One aspartate, exposed on a helix of the target, stood at the heart of this site: the starting nanobody held it with hydrogen bonds from consecutive residues of its CDR2 loop. The target was a MerR family transcriptional regulator from Gammaproteobacteria.

Target sequence: MTRKMQTVIRGEILEEEVVLTLGELCRVCRLPADELLVMVDEGIIEPLERGPTTQWRFHGASVRRVHRAVQLHRDLGVNWAGAALALELLEEMESLRQRLQRLEGHP

Starting nanobody: QVQLVESGGGLVQAGGSLRLSCAASGFTVEDLTMNWFRRAPGKEREFVAAISRKQAITFYTDSVQGRFTISRDHAKNTVSLQMNSLRPEDTAVYYCAARDGGSPGYEYYWGQGTRVTVSA

That aspartate was Asp41, with both chains numbered sequentially rather than by an antibody scheme. All structures and outcomes here were predicted by a structural model and, though plausible, were not verified by experiment. Each variant made one substitution in the incumbent, the best binder design up to that point.

## Variant 1: position 57

Changing isoleucine 57 to leucine in CDR2 was predicted to be helpful, and the variant became the incumbent. Isoleucine had touched only the target's Trp56, whereas leucine also reached Leu37, Val40 and Asp41. Moving the branch farther from the backbone probably suited this largely nonpolar patch. Elsewhere, the binder's Thr33, Ala50 and Ser52 gained contacts, while Lys54 and Arg99 lost some packing.

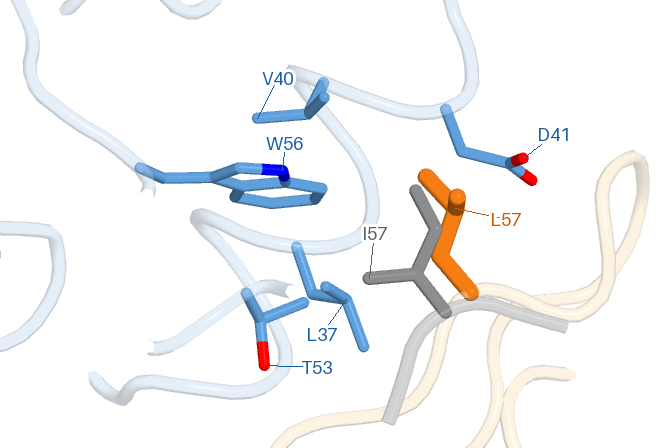
Isoleucine 57 (gray) to leucine (orange), with target residues Leu37, Val40, Asp41, Thr53 and Trp56 in blue. Throughout, dashed lines are the polar contacts of just the one model drawn; the text follows the consensus of the predictions, so the two can differ.

## Variant 2: position 55

The calculation was indifferent to glutamine 55 to arginine, also in CDR2, and the incumbent stayed. Arginine kept glutamine's hydrogen bonds with the target's Asp41, adding a salt bridge to it and a bond to the Val40 backbone. Such exposed polar contacts may have gained little in competition with water.

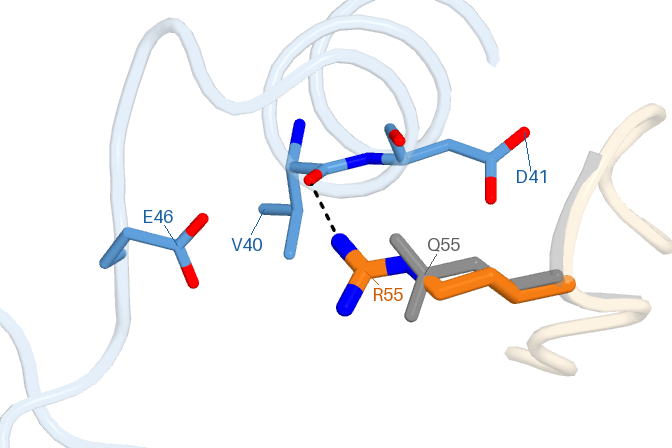
Glutamine 55 to arginine, beside the target's Val40, Asp41 and Glu46.

## Variant 3: position 59

With phenylalanine 59 to leucine, the nanobody was expected to be a stronger binder, and the substitution was carried forward. This CDR2 side chain still lay against the target's Ala33 and Leu37 but traded Leu22 for Thr53. The binder's Phe47 shifted from target Ala33 to Asp34, and its Thr58 lost a backbone hydrogen bond to Thr53. The smaller side chain may have seated more comfortably, though the contacts showed no obvious net gain.

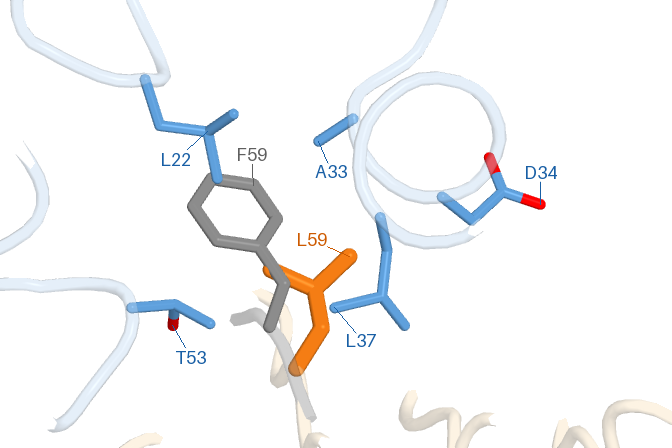
Phenylalanine 59 to leucine, among the target's Leu22, Ala33, Asp34, Leu37 and Thr53.

## Variant 4: position 104

In CDR3, proline 104 to methionine was predicted to be harmless but no improvement, and was not kept. The incumbent's proline rested against the target's Trp80, while methionine met Gly77 instead, apparently an even exchange.

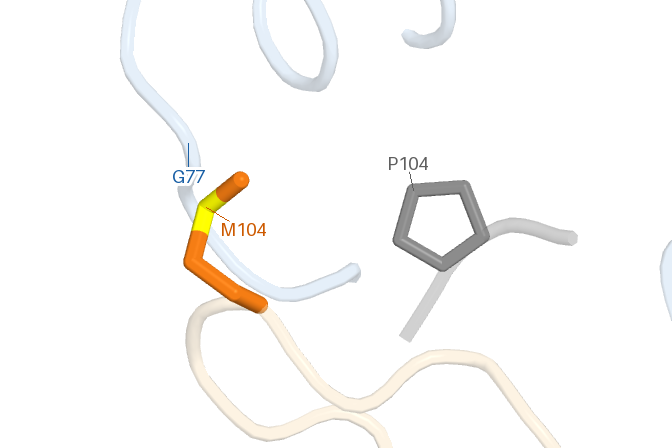
Proline 104 to methionine near the target's Gly77, with the old binder overlaid on the new pose.

## Variant 5: position 102

Glycine 102 to lysine left the design about as likely to bind, by the model, so glycine remained. It had grazed the target's Asn79 and Trp80, and lysine only skimmed Asn79, giving the new CDR3 charge no partner.

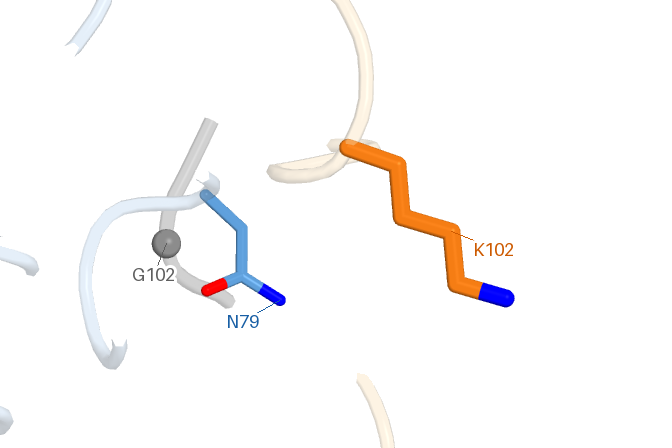
Glycine 102 to lysine near the target's Asn79, with the old binder overlaid on the new pose.

## Variant 6: position 52

Serine 52 to tryptophan was strongly disfavored by the calculation and was dropped. This CDR2 serine had sat against the target's Leu37 and hydrogen-bonded to Asp41. With tryptophan, the model could not place the binder reliably. The large ring probably did not fit, and it also removed the hydroxyl that had engaged the aspartate.

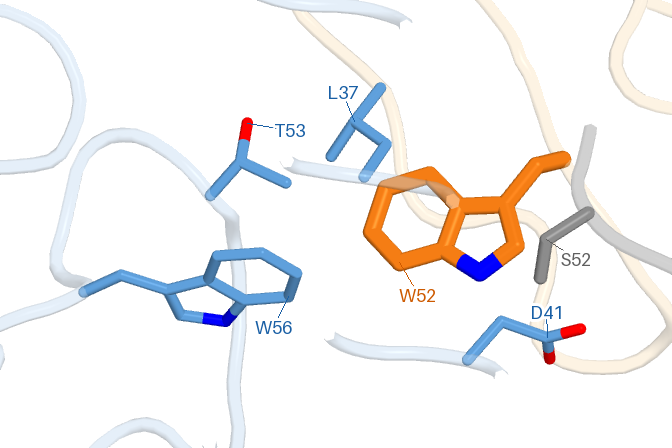
Serine 52 to tryptophan, with the target's Leu37, Asp41, Thr53 and Trp56.

## Variant 7: position 101

Predicted binding hardly moved with glycine 101 to histidine, and the incumbent stood. This CDR3 glycine had made no consistent contact, whereas histidine reached the target's Val38 and Trp80. The contacts did not explain why the added surface brought no benefit.

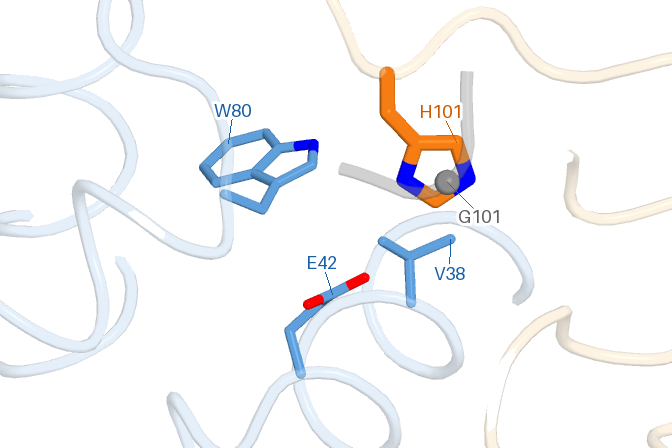
Glycine 101 to histidine near the target's Val38, Glu42 and Trp80, with the old binder overlaid on the new pose.

## Variant 8: position 99

Arginine 99 to tyrosine made the design more likely to bind, by the model, and joined Leu57 and Leu59 in the incumbent. Arginine had formed a salt bridge from CDR3 to the target's Glu35. Tyrosine instead lay against Val38 and Trp80 and hydrogen-bonded to the latter, while the binder's Tyr106 picked up contact with Glu35. Covering nonpolar surface was plausibly worth more here than the ion pair.

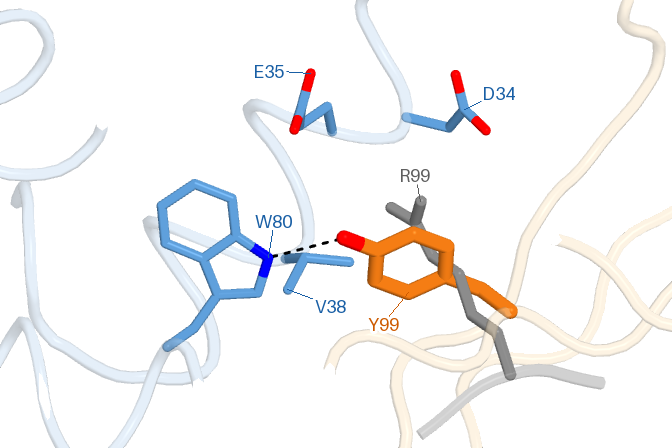
Arginine 99 to tyrosine, with the target's Asp34, Glu35, Val38 and Trp80.

## Variant 9: position 55

Glutamine 55 to lysine was predicted to be neutral and was not adopted. The residue's main chain still bonded to the target's Asp41, but glutamine's bond to the Asp41 backbone disappeared, suggesting that this side-chain bond mattered little. The binder's Tyr106 also left target Glu35, and its like-charged Glu107 drew near that residue.

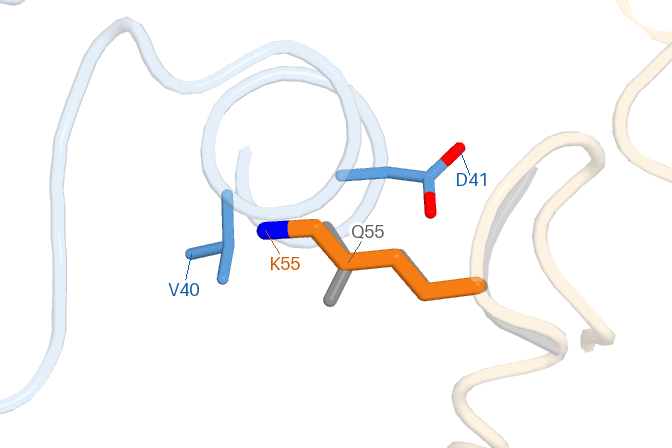
Glutamine 55 to lysine, beside the target's Val40 and Asp41.

## Variant 10: position 55

The calculation neither favored nor disfavored glutamine 55 to asparagine, so glutamine stayed. The shorter amide gave up packing against the target's Asp41 but added a hydrogen bond to it, and the existing bonds survived.

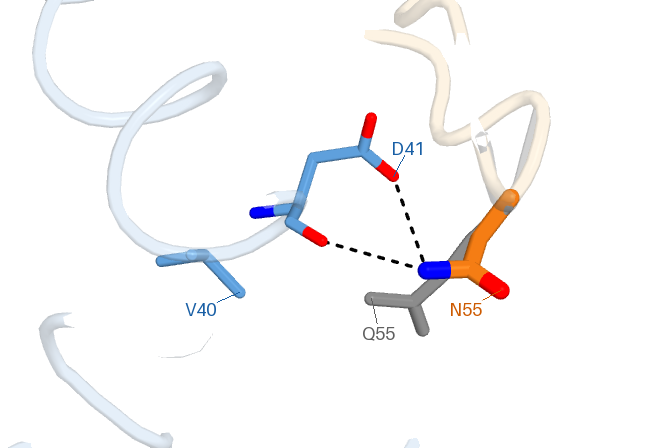
Glutamine 55 to asparagine, beside the target's Val40 and Asp41.

## Variant 11: position 55

Glutamine 55 to arginine, now alongside Tyr99, again gave no predicted change and was set aside. Arginine formed salt bridges with the target's Asp41 and Glu46 and bonded to the backbone of Val40 instead of that of Asp41. The binder's main-chain bond to Asp41 persisted with every side chain tried here, which may explain the tolerance.

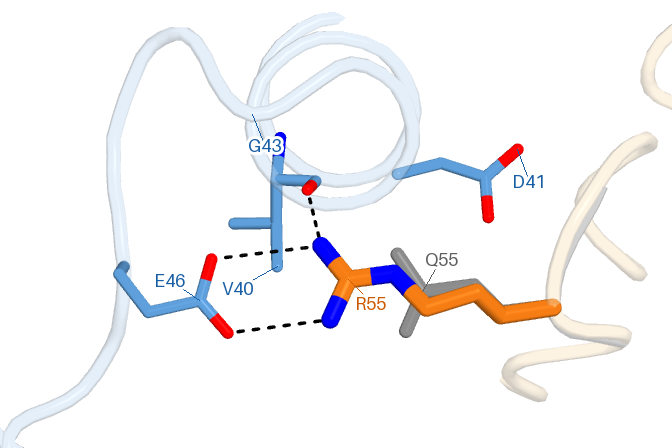
Glutamine 55 to arginine, with the target's Val40, Asp41, Gly43 and Glu46.

## Variant 12: position 57

Leucine 57 to phenylalanine was expected to give an equally strong binder, and leucine was retained. The ring covered the same target residues, Leu37, Val40, Asp41 and Trp56, amid mixed gains and losses elsewhere. Spanning this patch, which isoleucine had not done, seemed to matter more than aromatic character.

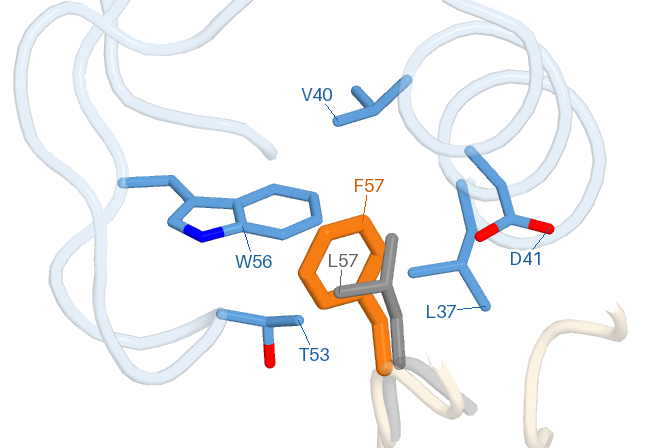
Leucine 57 to phenylalanine, among the target's Leu37, Val40, Asp41, Thr53 and Trp56.

## Variant 13: position 50

Alanine 50 to arginine, in CDR2, was predicted to be very harmful and was discarded. Alanine had only brushed the target's Asp34 and Leu37. Arginine pressed against both, forming a salt bridge with Asp34 and a hydrogen bond to its backbone. However, the binder's Thr33, Phe47 and Ser52 lost their respective contacts with target Val38, Asp34 and Leu37. The long side chain probably wedged its neighbors away from the helix.

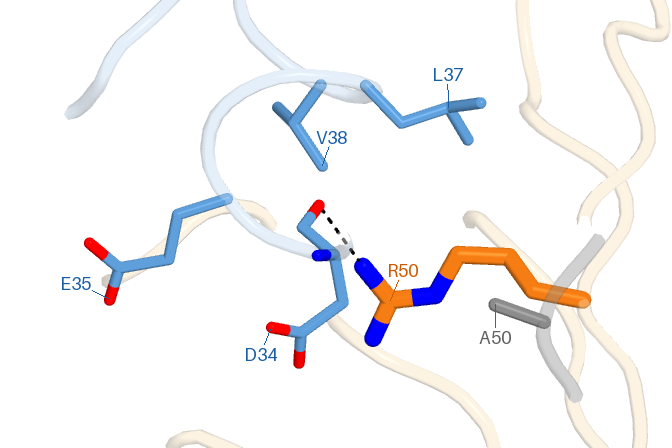
Alanine 50 to arginine, with the target's Asp34, Glu35, Leu37 and Val38.

## Variant 14: position 106

Trimming tyrosine 106 to alanine was predicted to be harmless, though it did not displace the incumbent. The CDR3 ring had leaned on the target's Pro32 and Glu35, while alanine made only glancing contact with His73. The ring's contacts therefore appeared dispensable.

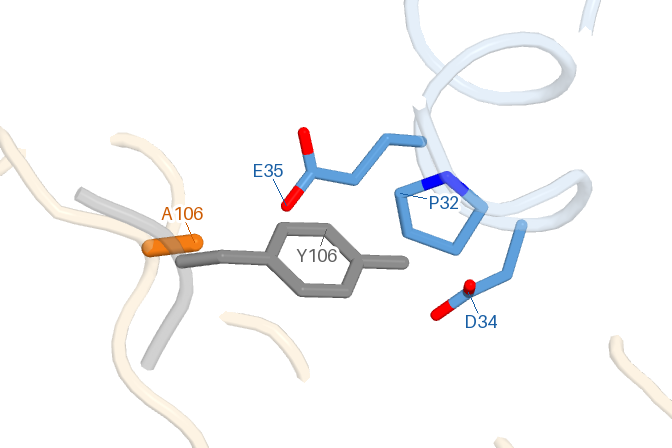
Tyrosine 106 to alanine, near the target's Pro32, Asp34 and Glu35.

## Variant 15: position 101

A weaker binder was expected from glycine 101 to valine, and glycine stayed. Faint contacts with the target's His73, Asn79 and Trp80 gave way to firmer contact with Trp80 alone. Histidine had been tolerated here, so valine's branching close to the backbone may have strained the loop. That comparison was imperfect, because histidine had been tried before Tyr99 arrived.

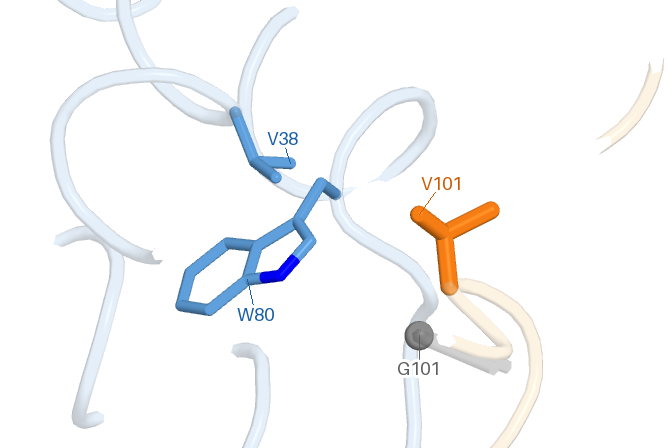
Glycine 101 to valine, near the target's Val38 and Trp80.

## Variant 16: position 99

Tyrosine 99 to tryptophan made binding less likely, by the model, and was not kept. Tryptophan retained the target's Val38 and met Glu35, but lost both the packing and the hydrogen bond with Trp80. The binder's Gly101 gained a backbone bond to Trp80, while its Tyr106 lost Glu35. The larger ring may have been too bulky to lie as tyrosine had.

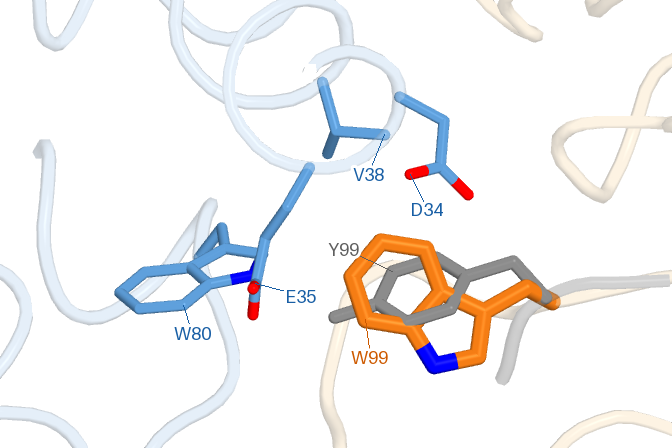
Tyrosine 99 to tryptophan, with the target's Asp34, Glu35, Val38 and Trp80.

## Variant 17: position 99

The calculation rated tyrosine 99 to methionine about level with the incumbent, which stayed. Methionine touched the target's Asp34 and Val38 without engaging Trp80, so tyrosine's hydrogen bond seemed inessential. What the two shared was an uncharged side chain that covered Val38 with less bulk than tryptophan.

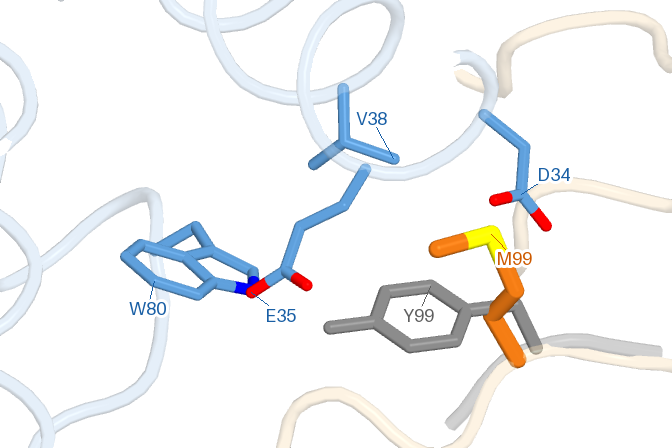
Tyrosine 99 to methionine, with the target's Asp34, Glu35, Val38 and Trp80.

## The resulting design

The best design combined isoleucine 57 to leucine, phenylalanine 59 to leucine and arginine 99 to tyrosine. It was expected to be a far stronger binder than the starting nanobody, and its interface was modelled with confidence.

Final sequence: QVQLVESGGGLVQAGGSLRLSCAASGFTVEDLTMNWFRRAPGKEREFVAAISRKQALTLYTDSVQGRFTISRDHAKNTVSLQMNSLRPEDTAVYYCAAYDGGSPGYEYYWGQGTRVTVSA

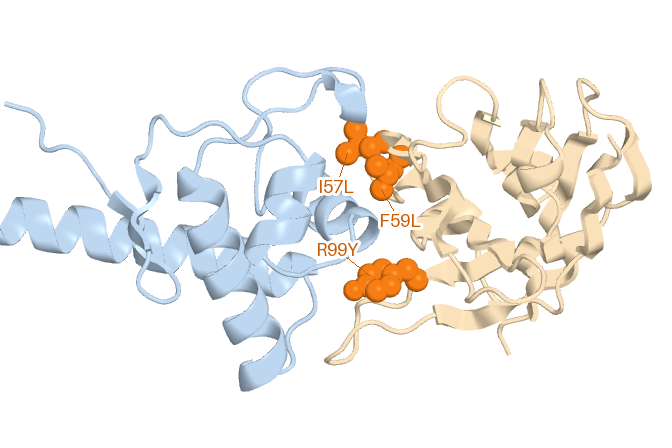
The whole final complex, with the target in pale blue, the binder in pale orange and the substituted side chains as orange spheres.

## What the predictions favored

The predictions favored a polar grip on the target's Asp41, flanked by well-fitted nonpolar contacts. Binder Ser52 and the backbone of residues 53 to 55 held that aspartate, while Arg53 and Lys54 paired with target Glu42 and binder Tyr108 bonded to target Asp34. Positions 53, 54 and 108 were never varied, so their importance rested on contacts alone.

Around this grip, the model preferred leucine or phenylalanine at binder position 57, spanning the target's Leu37, Val40 and Trp56, and leucine over phenylalanine at 59, against Ala33 and Leu37. At 99 it preferred tyrosine or methionine lying over target Val38. Binder positions 55, 102, 104 and 106 tolerated the substitutions tried without gaining from them.

The calculation disfavored valine at 101, tryptophan at 99 and, above all, the bulky replacements for the binder's small Ala50 and Ser52. Although the site was acidic, added positive charge never improved predicted binding. The model favored keeping small residues close to the target helix and covering its nonpolar patches with uncharged side chains of matching size.